# A nanobody against a DUF413 domain-containing protein

A tryptophan set in a helix is the landmark of this site on a DUF413 domain-containing protein from Oceanospirillales. Its broad indole ring shares the surface with aliphatic side chains, charged residues and several loops.

Target sequence: METLVGLNKTEFFPYYDDMHFPYGFARSGYFTKRQAEILTSYGRHLRELWTEEVLPKNKVEKSFVKVCQGKAAAESEIEKTWLAYLGAVKQVTSTMYTSYWHDVDDSTTEHID

Starting nanobody (VHH): QVQLVESGGGSVQAGGSLRLSCAASGSWDFVKMYGWFRQAPGKEREGVAALDRFSRTTYYANSVKGRFTVSLDNAKNTVYLQMNSLKPEDTALYYCAAVFVAGADLLDPSDYDYWGQGTQVTVSA

The two are predicted to dock like this:
Amino acid sequence: METLVGLNKTEFFPYYDDMHFPYGFARSGYFTKRQAEILTSYGRHLRELWTEEVLPKNKVEKSFVKVCQGKAAAESEIEKTWLAYLGAVKQVTSTMYTSYWHDVDDSTTEHID
Amino acid sequence: QVQLVESGGGSVQAGGSLRLSCAASGSWDFVKMYGWFRQAPGKEREGVAALDRFSRTTYYANSVKGRFTVSLDNAKNTVYLQMNSLKPEDTALYYCAAVFVAGADLLDPSDYDYWGQGTQVTVSA
Repeated sequence: METLVGLNKTEFFPYYDDMHFPYGFARSGYFTKRQAEILTSYGRHLRELWTEEVLPKNKVEKSFVKVCQGKAAAESEIEKTWLAYLGAVKQVTSTMYTSYWHDVDDSTTEHID
Repeated sequence: QVQLVESGGGSVQAGGSLRLSCAASGSWDFVKMYGWFRQAPGKEREGVAALDRFSRTTYYANSVKGRFTVSLDNAKNTVYLQMNSLKPEDTALYYCAAVFVAGADLLDPSDYDYWGQGTQVTVSA
């Protein structure tokens, strides 16, 4: 709980992103069950830190903000989860089924042709 | 998906000014960094200016500091590049770019994911 972000606000106001994940985070195929839980429980506060609407109050939050600013590599579970979320938003809005297959085939092997 | 559309390019005499605009649409509310880049014929694409959408902090290449200003109208989702005291060396195709996660070098084109088609700026001697 508690130790991940030191936040209690999102436990009473779960975070969703129905525009990009209309069936929720867990059923989207982009997140582990644990990542989906982190997003739902803490996503509102993580977004507020990411947008700088609130200032970081502790080491966990300060580290998270540094990662969001590109000043450190993601290491914590919450940092990796938030970056995975941003990556998934990017991937979902790129609905290029042909491009998806070509991305899989960019491994330089001739397994497609 | 973020769509970026640049406008405002054109031809001016040295010493003149131009203002470029970049209108963002789609998932624009996830953009962390906007960047302006340029590419002259025969040269690599290079960073000109960048803006952190949340903090409004701005960054500039040394070659344009004091002459160029990047800004954001958040209500219109439009980023601007005011270019003053233009030199023939500023002649290039100018691109707007965006990314959700800031890279280590805010003026490195490889750290940006979304790109406009570019707008031409030509500065005559």

All structures and binding effects described here are computed, and none is measured. Numbering runs sequentially along each chain and follows no antibody scheme.

That tryptophan is Trp50. At the start, binder Phe30 in CDR1 lies against it and against target His20, Tyr85, Leu86 and Val89. CDR2 also meets Trp50, while CDR3 reaches target Gln69 and the helix bearing Leu83 and Lys90. Each mutant is made from the incumbent, the best design so far, and compared with it.

## F100D

F100D, in CDR3, scores far below the starting design. Binder Phe100 rests on target Leu86, Val89 and Lys90, and with aspartate there the nanobody cannot be placed reliably. A small charged group is probably a poor cover for this nonpolar surface, even with a lysine nearby. Phe100 stays.

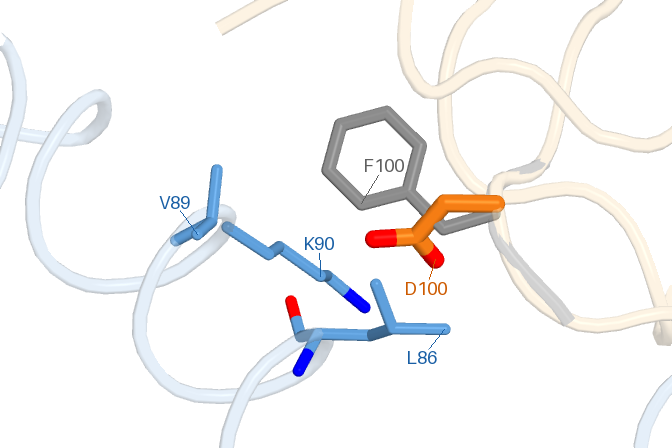
F100D laid onto the earlier pose, with the old side chain in gray, the new one in orange, and target Leu86, Val89 and Lys90 in blue. Here and below, any dashes link polar atoms that lie close in one sampled model; only those that persist from model to model count as bonds in the text.

## F30V, K32I, S55R and A104Y

Together, F30V, K32I, S55R and A104Y are expected to hurt greatly, and all are dropped. CDR1 gives up the Phe30 ring and the charge that pairs Lys32 with target Glu52. Ser55 in CDR2 and Ala104 in CDR3, which only graze target Glu52 and Gly70 respectively, become much larger. No dependable complex emerges. The CDR1 losses are plausible causes, but the effects cannot be separated.

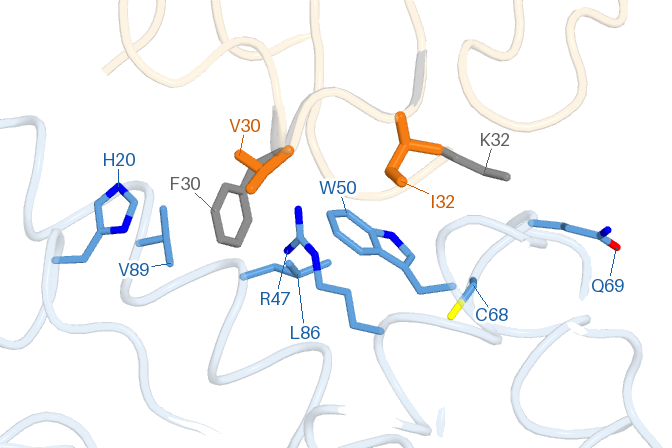
F30V and K32I laid onto the earlier pose, near target His20, Trp50, Gln69 and Leu86.

## F30W

By the score, F30W is far inferior, so Phe30 remains. Tryptophan keeps this CDR1 position aromatic, yet the well-defined fit against target Trp50 and Tyr85 gives way to an uncertain placement. The larger ring may be hard to accommodate in this particular design.

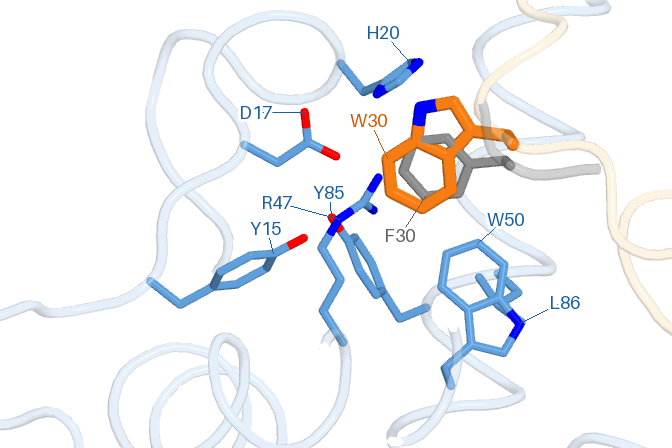
F30W among target His20, Arg47, Trp50, Tyr85 and Leu86.

## V101I and D108S

The CDR3 pair V101I and D108S scores above the incumbent and replaces it. Like valine, binder Ile101 contacts target Leu83 and Leu86, although neighbouring Phe100 loses its contact with Leu86. Position 108 has no consistent partner before or after. Isoleucine's extra carbon may fill the space by the leucines better, but removing a negative charge could also contribute.

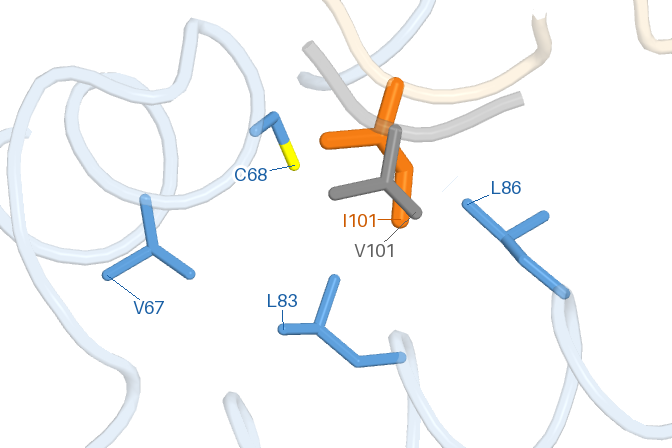
V101I beside target Val67, Cys68, Leu83 and Leu86.

## F54Y

F54Y, in CDR2, is expected to hurt badly and is not kept. Binder Phe54 lies against target Trp50 and Thr51, whereas the tyrosine mutant finds no convincing binding arrangement. The only addition is a hydroxyl, which may crowd the site or be shielded from water without gaining a hydrogen bond.

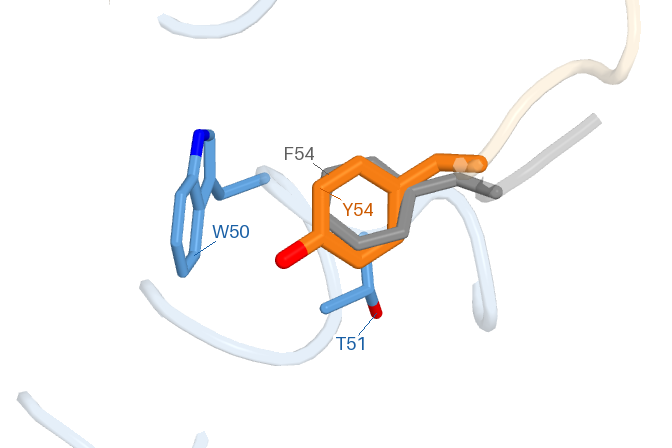
F54Y next to target Trp50 and Thr51.

## F30D, F54Y, S55V and A102N

A mutant combining F30D, F54Y, S55V and A102N scores far below the incumbent, which stands. It puts a charge where binder Phe30 meets largely nonpolar residues, and it repeats F54Y, already damaging alone. Binder Ser55 and Ala102 have only glancing contacts beforehand, with target Glu52 and the Cys68 to Gly70 stretch respectively. Without a trustworthy model of the complex, each mutation's share is unclear.

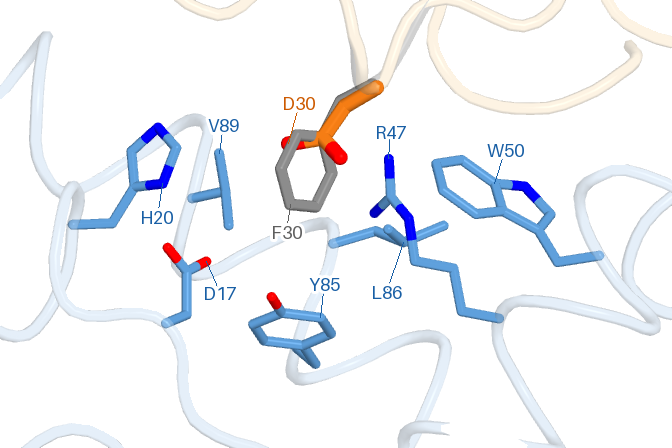
F30D laid onto the earlier pose, among target His20, Trp50, Tyr85, Leu86 and Val89.

## D113E

With D113E in CDR3, the design is inferior by the score. Binder Asp113 both nestles against target Lys90 and forms a salt bridge with it. Glutamate keeps the bridge but loses the packing, which suggests that side-chain length matters as well as charge. Aspartate is retained.

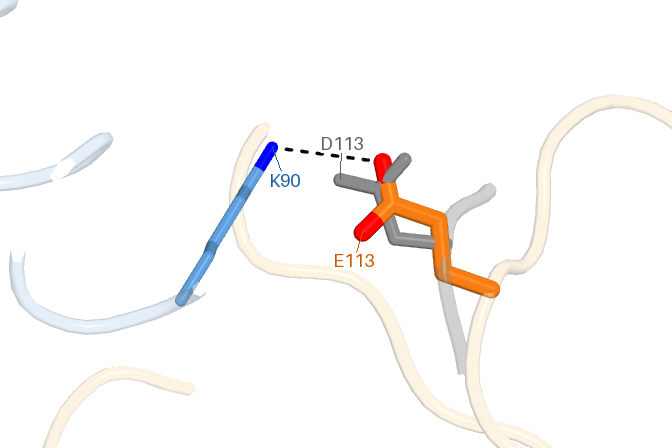
D113E beside target Lys90.

## F30I

F30I scores far below the incumbent and is discarded. Isoleucine is hydrophobic, but the mutant has no reliable position on the target. A shorter, branched side chain probably cannot reproduce the flat face that Phe30 offers to target His20, Trp50 and Tyr85.

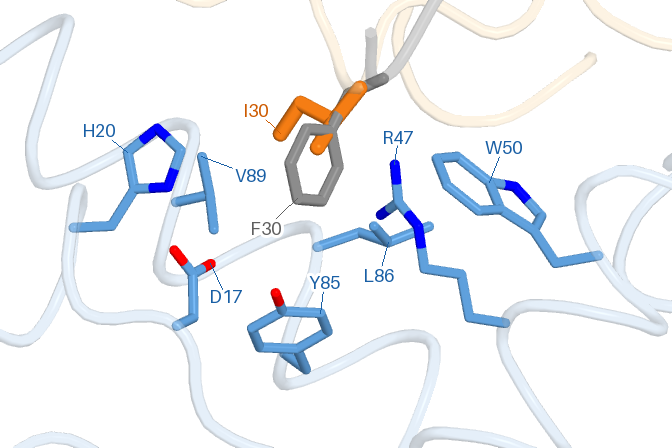
F30I among target His20, Trp50, Tyr85, Leu86 and Val89.

## I101R

The CDR3 mutation I101R is expected to hurt. Arginine still touches target Leu83 and adds a hydrogen bond to the backbone of target Val67, but the Leu86 contact disappears. The polar bond apparently does not repay the lost packing and the cost of a charge beside leucines. Ile101 stays.

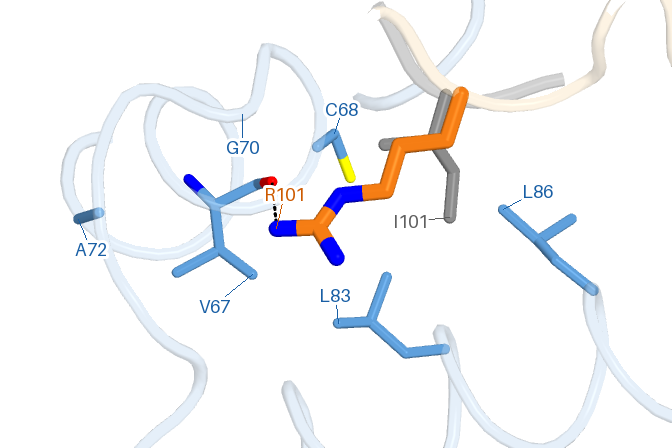
I101R near target Val67, Leu83 and Leu86.

## A102L

A102L is superior by the score and is carried forward. In the incumbent, this CDR3 alanine only brushes target Cys68, Gln69 and Gly70, while leucine settles against Gln69. The added reach probably explains the gain, since even a polar residue such as glutamine offers methylene groups for packing.

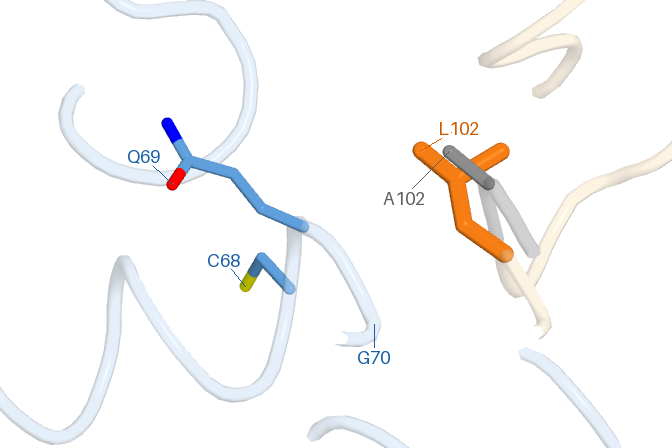
A102L beside target Cys68, Gln69 and Gly70.

## K32R

In CDR1, K32R is expected to help, and this mutant becomes the incumbent. Arginine preserves the lysine's salt bridge to target Glu52 and adds a hydrogen bond to the backbone of target Trp50. Its guanidinium group donates hydrogen bonds in several directions, which likely lets it serve both partners.

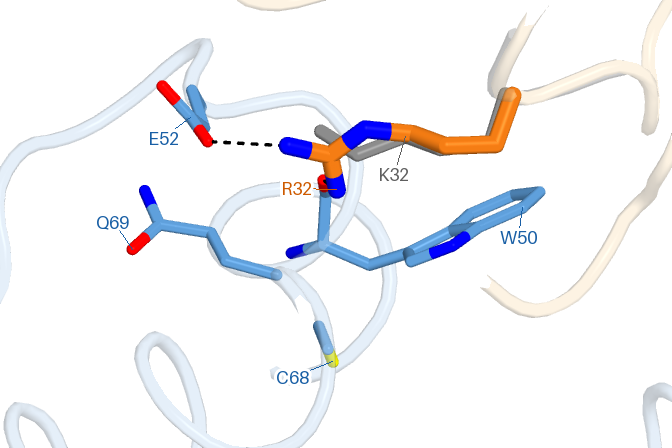
K32R with target Trp50, Glu52, Cys68 and Gln69.

## R32L

R32L scores far below the incumbent. A leucine side chain can form neither the salt bridge to target Glu52 nor the hydrogen bond to Trp50, and the modelled complex becomes uncertain. These polar links seem to help hold CDR1 in place. Arg32 is kept.

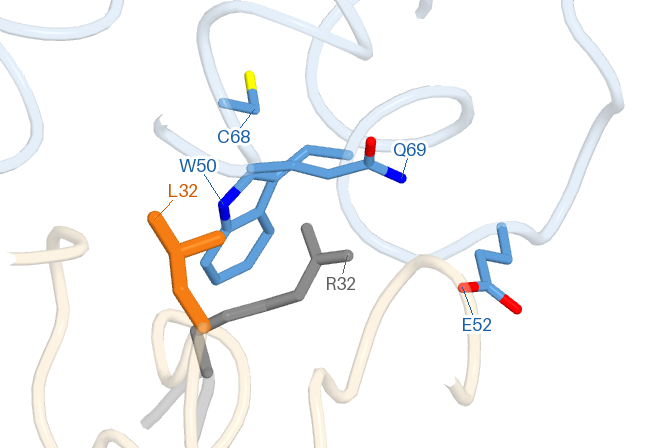
R32L with target Trp50, Glu52, Cys68 and Gln69.

## Y114H

Y114H, at the end of CDR3, scores about level with the incumbent and is not adopted. Either ring only skims target Lys90, so the position appears peripheral. A new contact between binder framework Gln3 and target Tyr97 brings no evident net benefit.

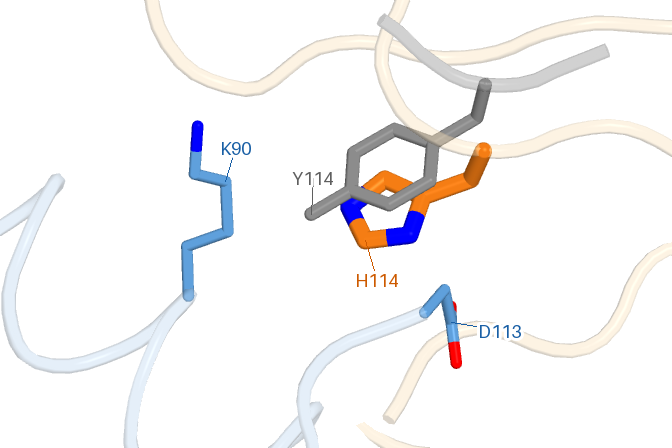
Y114H near target Lys90.

## F30K

F30K is far inferior by the score, leaving the incumbent unchanged. A flexible, charged chain replaces the CDR1 ring that lies against target Trp50, Leu86 and Val89, and no clear binding geometry results. As may also hold for aspartate, this patch seems a poor home for a charge.

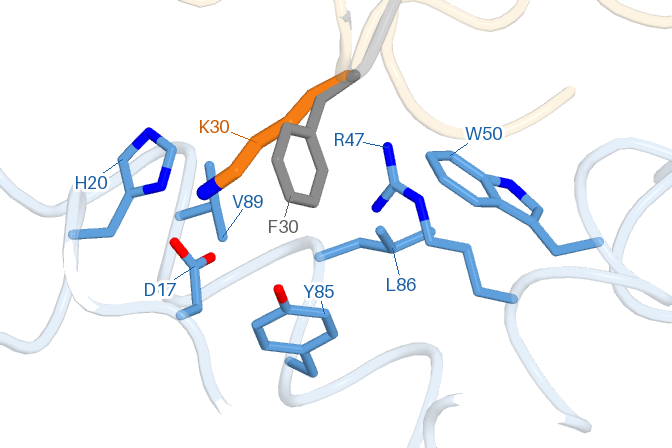
F30K laid onto the earlier pose, among target His20, Arg47, Trp50, Tyr85 and Leu86.

## T57D, L102A, A104L and L106H

The set T57D, L102A, A104L and L106H scores above the incumbent, and all four are carried forward. Binder positions 57, 104 and 106 previously have no lasting contact with the target. Now Asp57 in CDR2 forms a salt bridge with target Lys71. In CDR3, Leu104 lies against target Lys71 and Ala72, His106 meets Gly70, and the restored Ala102 still contacts Gln69.

Elsewhere, binder Arg32 gains packing against target Cys68 and Gln69, while binder Ser27 loses its hydrogen bond to His20 and binder Asp29 its salt bridge to Arg47. Engaging the target loop around Lys71 plausibly outweighs those losses, though no single mutation can take the credit.

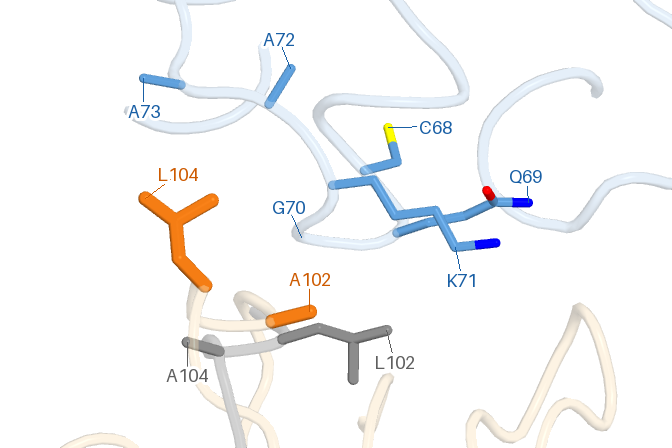
L102A and A104L along target Gln69, Gly70, Lys71 and Ala72.

## D29E, F30W, L104M and H106R

Combined, D29E, F30W, L104M and H106R are expected to make little difference, so the incumbent holds. In CDR1, Asp29 grazes target Arg47 and Trp50, but Glu29 grazes only Trp50. Trp30 keeps the phenylalanine's partners and adds Arg47. In CDR3, Met104 retains target Ala72 but loses Lys71, and Arg106 trades packing on Gly70 for a hydrogen bond to the Gln69 backbone.

F30W, so costly on its own in the starting design, is tolerated here. Its effect appears to depend on the surrounding sequence, although the contacts do not reveal which differences allow it.

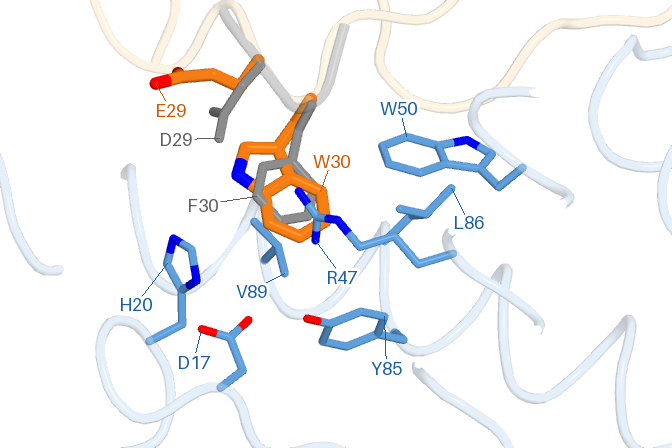
F30W and D29E near target His20, Arg47, Trp50 and Tyr85.

## The resulting design

The best design overall carries K32R, T57D, V101I, A104L, L106H and D108S. It scores far above the start, and its interface is predicted with confidence.

Final sequence: QVQLVESGGGSVQAGGSLRLSCAASGSWDFVRMYGWFRQAPGKEREGVAALDRFSRDTYYANSVKGRFTVSLDNAKNTVYLQMNSLKPEDTALYYCAAVFIAGLDHLSPSDYDYWGQGTQVTVSA

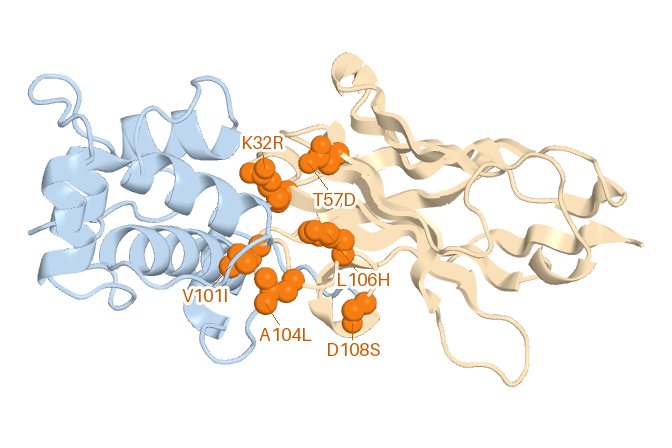
The whole final complex, with the target in pale blue, the binder in pale orange and the side chains that differ from the start as orange spheres.

## What this target wants from a binder

The predictions favor phenylalanines at binder positions 30 and 54, around target Trp50, with Phe100 and an aliphatic residue such as Ile101 covering the helix from Leu83 to Lys90. Beside this nonpolar core they favor matched charges: arginine at 32 for target Glu52 and the Trp50 backbone, and aspartate over glutamate at 113 for target Lys90. Binder Asp57, Leu104 and His106 extend the interface over the target's Gly70 to Ala72 loop, though they are supported only as a group. Leucine at 102 is expected to help before that extension, and alanine serves alongside it.

The predictions disfavor charges at binder positions 30, 100 and 101, aliphatic residues at 30 or 32, and tyrosine at 54. Tryptophan at 30 is a risk that depends on the rest of the design.